Q: How does a nanobody grip a site where greasy helix side chains surround a loop offering mostly backbone and a serine hydroxyl? The target is an HTH cro/C1-type domain-containing protein, and both chains are numbered sequentially, without antibody numbering.

Target: MEMYNPPHPGEVIKGLWLKPANISITEAAKALAVSRKTLSKIINGNGSVTPEMAVRLSIALGGSAESWIGHQVTYDLWQIKQYKHELGVNVLKVA

Starting nanobody: QVQLVESGGGLVQVGGSLRLSCVVSGSIGRAFDWGWYRQAPGKRREMVADIDFMGLIKYAGSVKGRFTISRDNAKKTSYLQMNNVKPEDTGVYYCRLVDANTYWGQGTQVTVSS

This is the structural model for those sequences.
Amino acid sequence: MEMYNPPHPGEVIKGLWLKPANISITEAAKALAVSRKTLSKIINGNGSVTPEMAVRLSIALGGSAESWIGHQVTYDLWQIKQYKHELGVNVLKVA
Amino acid sequence: QVQLVESGGGLVQVGGSLRLSCVVSGSIGRAFDWGWYRQAPGKRREMVADIDFMGLIKYAGSVKGRFTISRDNAKKTSYLQMNNVKPEDTGVYYCRLVDANTYWGQGTQVTVSS
Repeated sequence: MEMYNPPHPGEVIKGLWLKPANISITEAAKALAVSRKTLSKIINGNGSVTPEMAVRLSIALGGSAESWIGHQVTYDLWQIKQYKHELGVNVLKVA
Repeated sequence: QVQLVESGGGLVQVGGSLRLSCVVSGSIGRAFDWGWYRQAPGKRREMVADIDFMGLIKYAGSVKGRFTISRDNAKKTSYLQMNNVKPEDTGVYYCRLVDANTYWGQGTQVTVSS
């Protein structure tokens, strides 16, 4: 995995689907069979692509569900790693 | 309807290079992943390389550092550059494309000769 500062999957949904097809969030949410609120959170980076959402995105847009989940995890890990030294976690030492 | 066609296979000397191509035709999703797999005689088909719709790449350990997968979305094509080939690389190479469905090509033979 060599992705630096990966985009949130919501940015990818916008760039691959909403903008090129000129589709509103309302129309996209209907196609995904989710509420507009649910999709809007993901688009804005405030919600996560769950396994169920990954399957819905795979059906509607393509890509594998595994890729959609993997990119969410990659984004989340990259964000957390920027402050990992501030988490206050130490190595558990055993004798 | 959706068709994948591999090309570029053939005979290559040990230590040589070969470039495989795969072109997709037909209606596919806006996001799709490419993969390259291979099957040697008497063995299971195995993953060689994968590149997803965001550009995340994975390689089998046996080819890492020697093979490079790439994609050209405008040409609906994936490439597998095979460098420093070994006898163990001999087999039929298949491209794979995943959107909501999984599609396979017919395969192209690569034979590594000493």

A: It has to combine nonpolar packing with well-placed hydrogen bonds. All structures and binding effects here are computed estimates awaiting experimental confirmation.

Q: What does M54I/D99Q do to the binder's affinity?

A: Lowers it, by prediction, so the starting design stays. Binder M54 in CDR2 rests against target V12 and H71, while D99 in CDR3 hydrogen-bonds through its backbone to target S58. The mutant has no reliable pose, and neither mutation can be singled out.

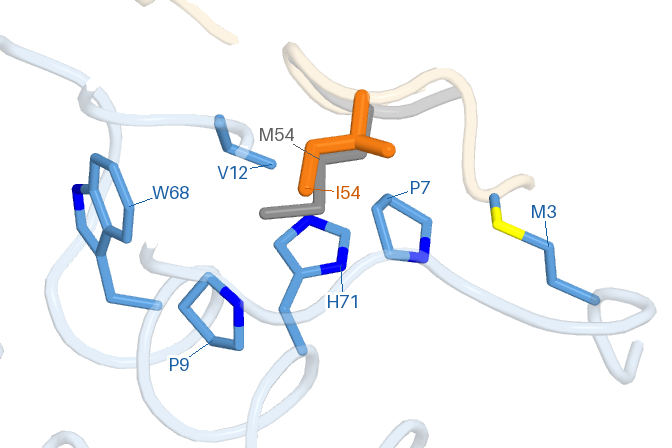
M54I near target V12, W68 and H71, with old side chains gray, new ones orange and target residues blue. The close-ups each come from a single predicted structure, whose polar contacts are dashed; the text follows the consensus of the predictions, so the two can differ.

Q: Is F53M a poorer binder than the starting design?

A: Yes, a poorer one is predicted, and it is dropped. The CDR2 ring sits among target V12, L16, G63, S67 and W68. Flexible methionine may not replace that flat surface, though its placement is uncertain.

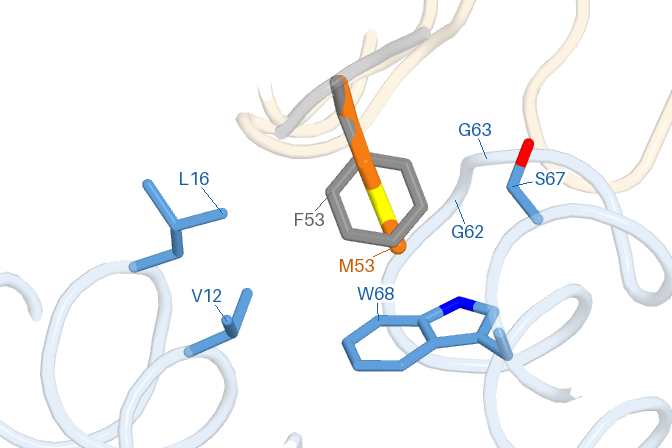
F53M near target V12, L16 and W68.

Q: Will the target be bound less tightly after R30Y/D52I?

A: Yes, far less tightly in the prediction, so neither is kept. Binder R30 in CDR1 lies against target W17, and D52 in CDR2 hydrogen-bonds to target H71. Isoleucine's side chain cannot make that bond, but no dependable pose shows the cause.

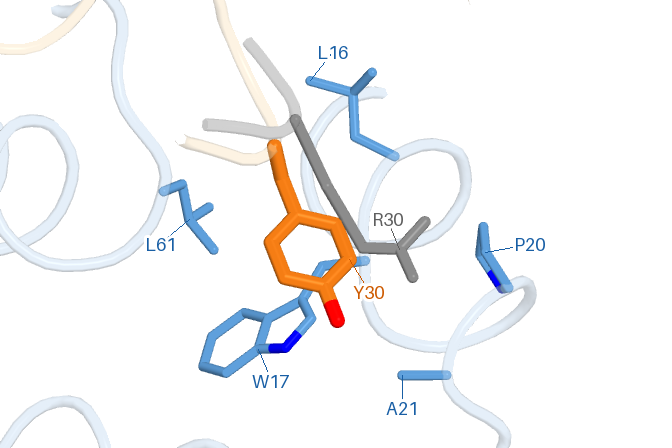
R30Y near target W17 and L61.

Q: Is G29I/R30K/D52Q a weaker or stronger partner?

A: Much weaker, the predictions suggest, and it is discarded without a clear pose. Binder G29 in CDR1 only grazes target L61. Replacing D52 may again disturb the bond to target H71, but R30 also changes both times.

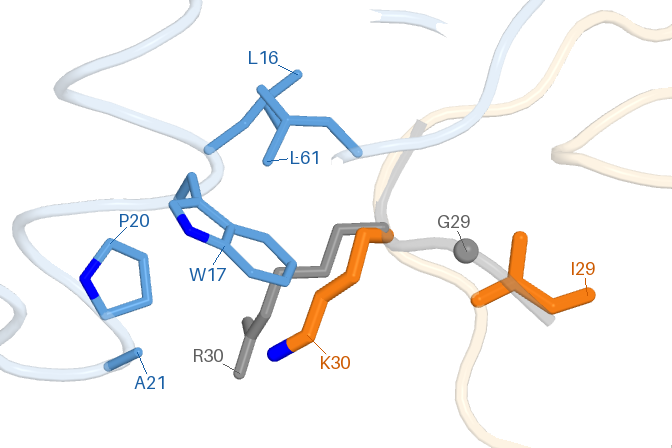
G29I/R30K near target W17 and L61.

Q: What does A31L/L56W do to affinity?

A: Raises predicted affinity, giving the best design so far. In CDR1, L31 keeps alanine's backbone bonds to target L61 and G63 and adds packing against L16 and L61. In CDR2, W56 spreads beyond target H71 to M3, P6 and T74. Either or both may help by burying more nonpolar surface.

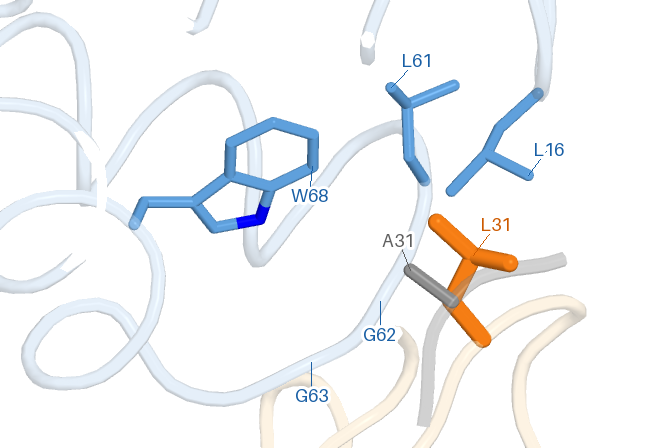
A31L near target L16, L61 and W68.

Q: Is M54A a poorer binder than the best design so far?

A: No, it is predicted to be far better, and it carries forward. Methionine presses on target V12, L16 and H71, which alanine scarcely reaches, and binder F53 now meets H71. Removing bulk may let that ring settle, which could also explain why isoleucine offered no evident relief.

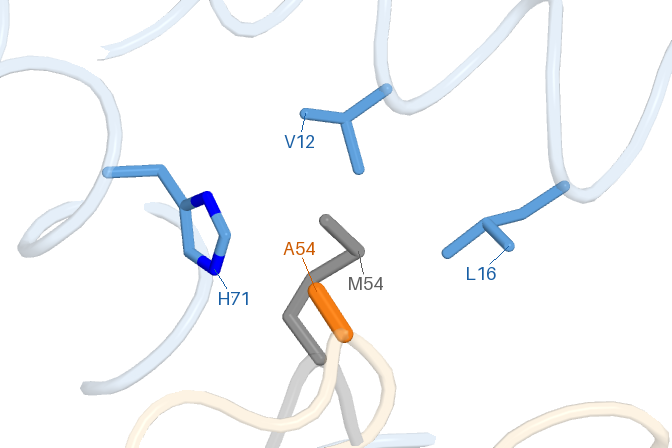
M54A near target V12, L16 and H71.

Q: Will the target be bound less tightly after V98S?

A: No, about equally tightly by prediction, and valine stays. This CDR3 residue leans on target S64, whereas serine just brushes G63 and S64, so that packing seems to contribute little.

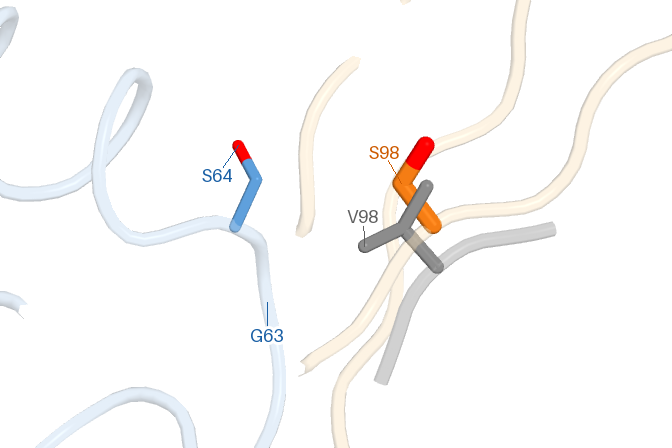
V98S near target G63 and S64.

Q: Is I57V/V98H a weaker or stronger partner?

A: Weaker in the prediction, so it is set aside. Either CDR2 residue at 57 hardly contacts target M1, and H98 still meets target S64. Binder D99 and A100 gain contacts, but R30 loses its backbone bond to target L61, possibly the costlier change.

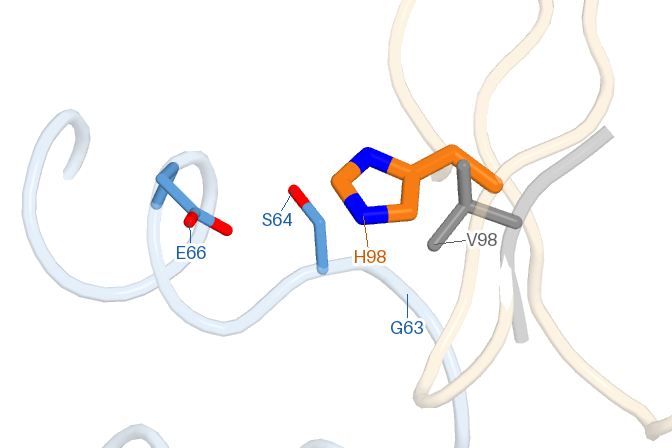
V98H near target G63, S64 and E66.

Q: What does G29R/R30M/A100F do to affinity?

A: Raises it, as computed, making this the best design so far. Unlike glycine, R29 hydrogen-bonds to the backbone of target I59 and lies along I59, L61 and G62. M30 keeps target W17 and adds packing on L61. In CDR3, F100 covers target S58 and I59 and bonds backbone to backbone with G63, while binder D99 loses its bond to S58. This mutant alone cannot apportion credit.

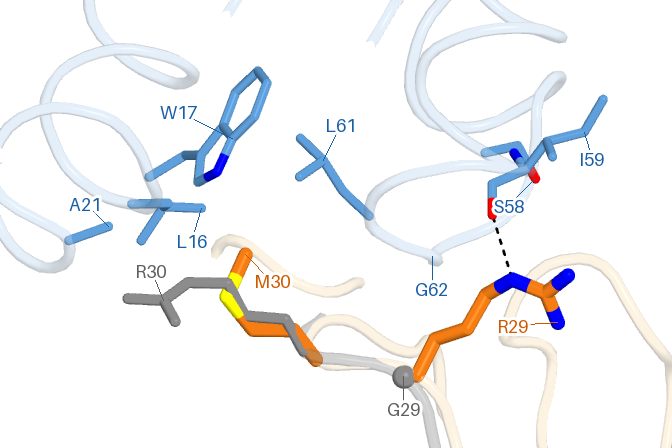
G29R/R30M near target W17, I59 and L61.

Q: Is L31V a poorer binder than the best design so far?

A: Yes, far poorer by prediction, with no trustworthy pose. Leucine, which stays, now reaches target L16, L61, G62 and W68. Valine is shorter and branches next to the backbone, perhaps disturbing the bonds to L61 and G63 that even alanine makes.

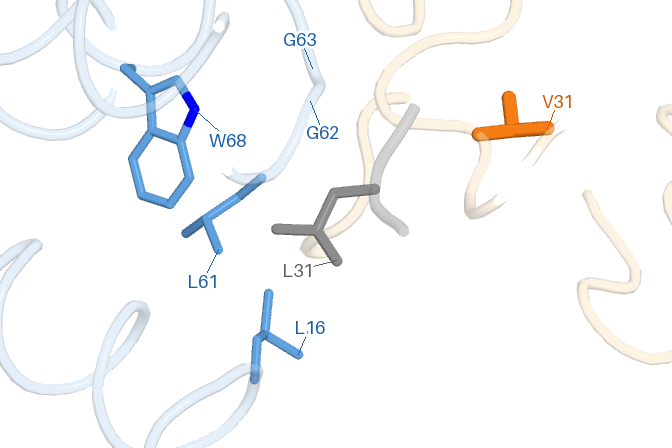
L31V, laid onto the earlier design's pose, near target L16, L61 and W68.

Q: Will the target be bound less tightly after R29G/L31E?

A: Yes, a large loss is predicted, and both are dropped. G29 gives up the bond to target I59, and binder F100 loses its bond to G63. E31 keeps its backbone bonds but loses target W68 and puts a charge among leucines. Both mutations plausibly hurt.

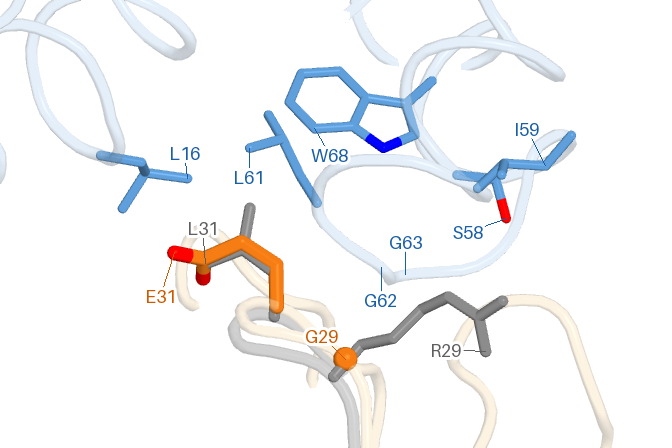
R29G/L31E near target L16, I59 and L61.

Q: Is F53N a weaker or stronger partner?

A: Much weaker, as modelled, so phenylalanine remains. Its ring fits among target L16, G63, S67, W68 and H71. Small, polar asparagine yields no settled pose and, like methionine, probably cannot fill that space as the ring does.

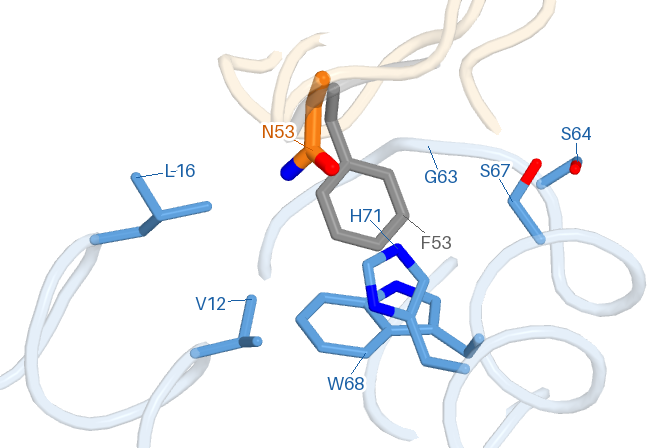
F53N, laid onto the earlier design's pose, near target L16, W68 and H71.

Q: What does D33L do to affinity?

A: Lowers predicted affinity sharply, and aspartate stays. This CDR1 residue hydrogen-bonds to target S64, including its backbone, and to S67. Leucine's placement is unresolved, but its side chain cannot accept those bonds and would likely leave the donors unsatisfied.

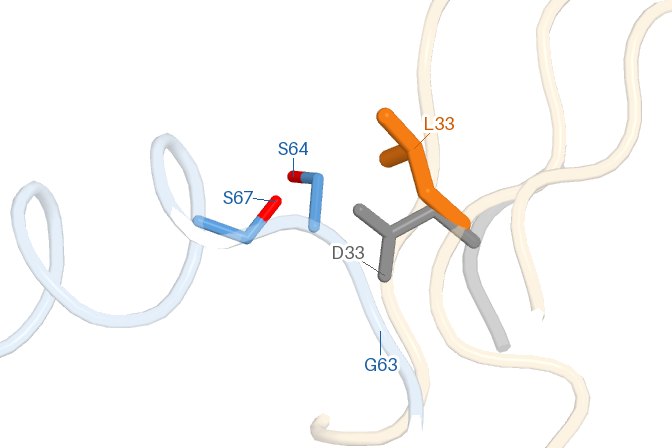
D33L, laid onto the earlier design's pose, near target G63, S64 and S67.

Q: Is R29K/F53Y a poorer binder than the best design so far?

A: Yes, poorer by prediction, so it is not adopted. K29 keeps the bond to target I59, and Y53 touches the same residues as phenylalanine, so the contacts do not explain the loss.

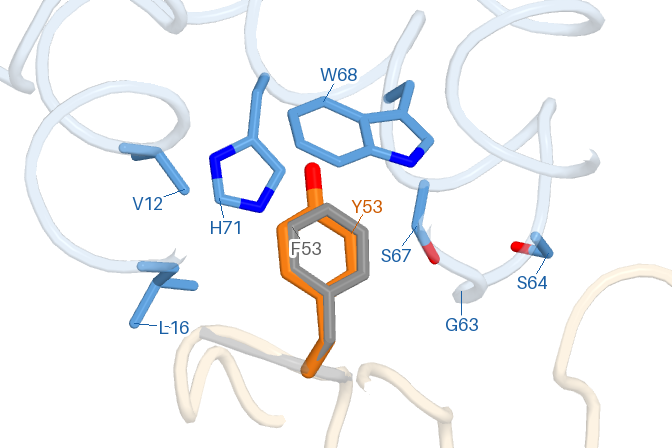
F53Y near target L16, S67, W68 and H71.

Q: Will the target be bound less tightly after F100A?

A: No, predicted binding is about equal, and F100 stays. Alanine still touches target S58 but loses I59 and the backbone bond to G63. The ring therefore seems an unlikely source of the earlier triple mutant's gain.

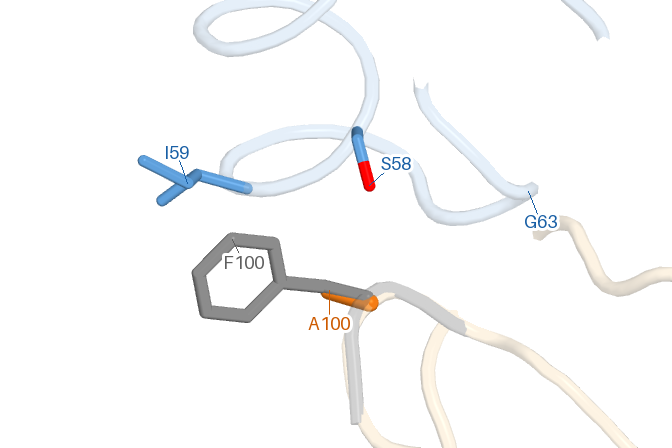
F100A near target S58, I59 and G63.

Q: Is L31P/W56F a weaker or stronger partner?

A: Much weaker in the prediction, and it is discarded. Proline lacks a backbone NH, and P31 loses the bond to target L61 along with packing on L16 and W68. F56 loses target P6 and T74, and binder R29 loses its packing too. The two mutations' costs cannot be separated.

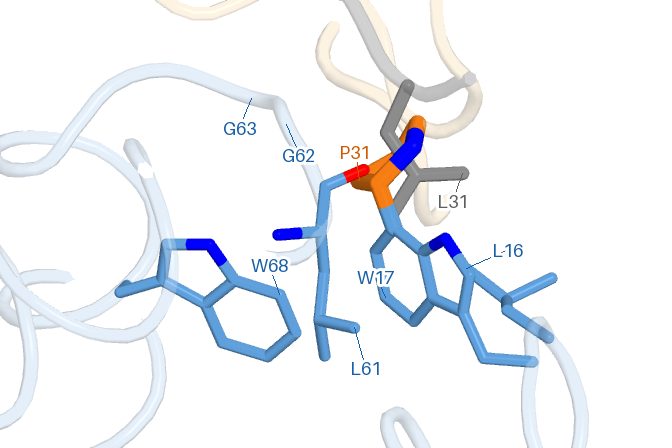
L31P near target L16, W17 and L61.

Q: What does R29A do to affinity?

A: Lowers it, by prediction, so arginine stays. Alanine loses the bond to target I59 and only skims L61 and G62, while the backbone bond to target G63 passes from binder F100 to D99. Arginine's reach and hydrogen bond probably matter.

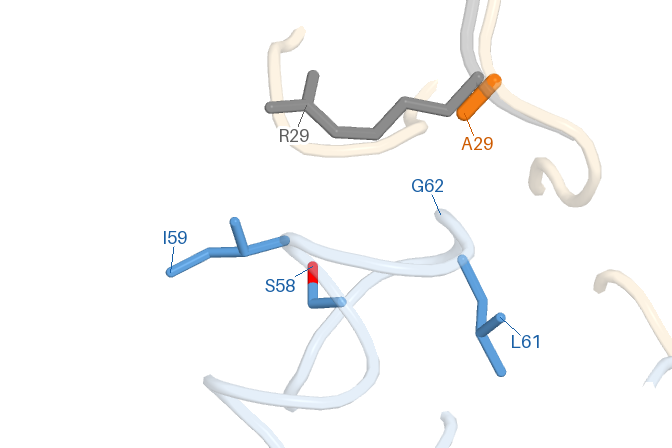
R29A near target I59, L61 and G62.

Q: Which design is best overall?

A: The one carrying G29R/R30M/A31L/M54A/L56W/A100F, predicted to bind far better than the start, with a confidently modelled interface.

Final nanobody: QVQLVESGGGLVQVGGSLRLSCVVSGSIRMLFDWGWYRQAPGKRREMVADIDFAGWIKYAGSVKGRFTISRDNAKKTSYLQMNNVKPEDTGVYYCRLVDFNTYWGQGTQVTVSS

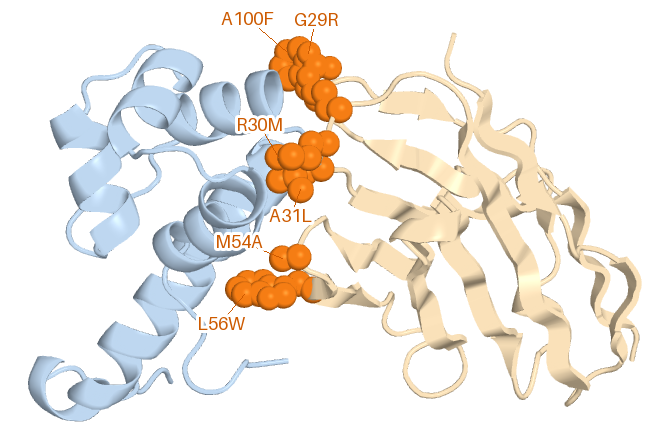
The final complex, with the target pale blue, the binder pale orange and side chains that differ from the start as orange spheres.

Q: What does this target want from a binder?

A: The predictions favor a CDR1 that pairs its backbone with target L61 and G63, with leucine at binder position 31 against L16 and W68, arginine at 29 reaching the I59 backbone, and aspartate at 33 bonding to S64 and S67. In CDR2 they favor phenylalanine at 53 beside a small residue at 54. Binder M30 on target W17, D52 bonded to H71 and W56 across M3, P6 and T74 complete the interface, though none is tested alone. Serine at 98 and alanine at 100 are tolerated.

The changes to avoid, on these predictions, are removing the ring at 53, restoring bulk at 54, making 33 nonpolar, cutting 29 short, and putting valine, or probably a charge or proline, at 31.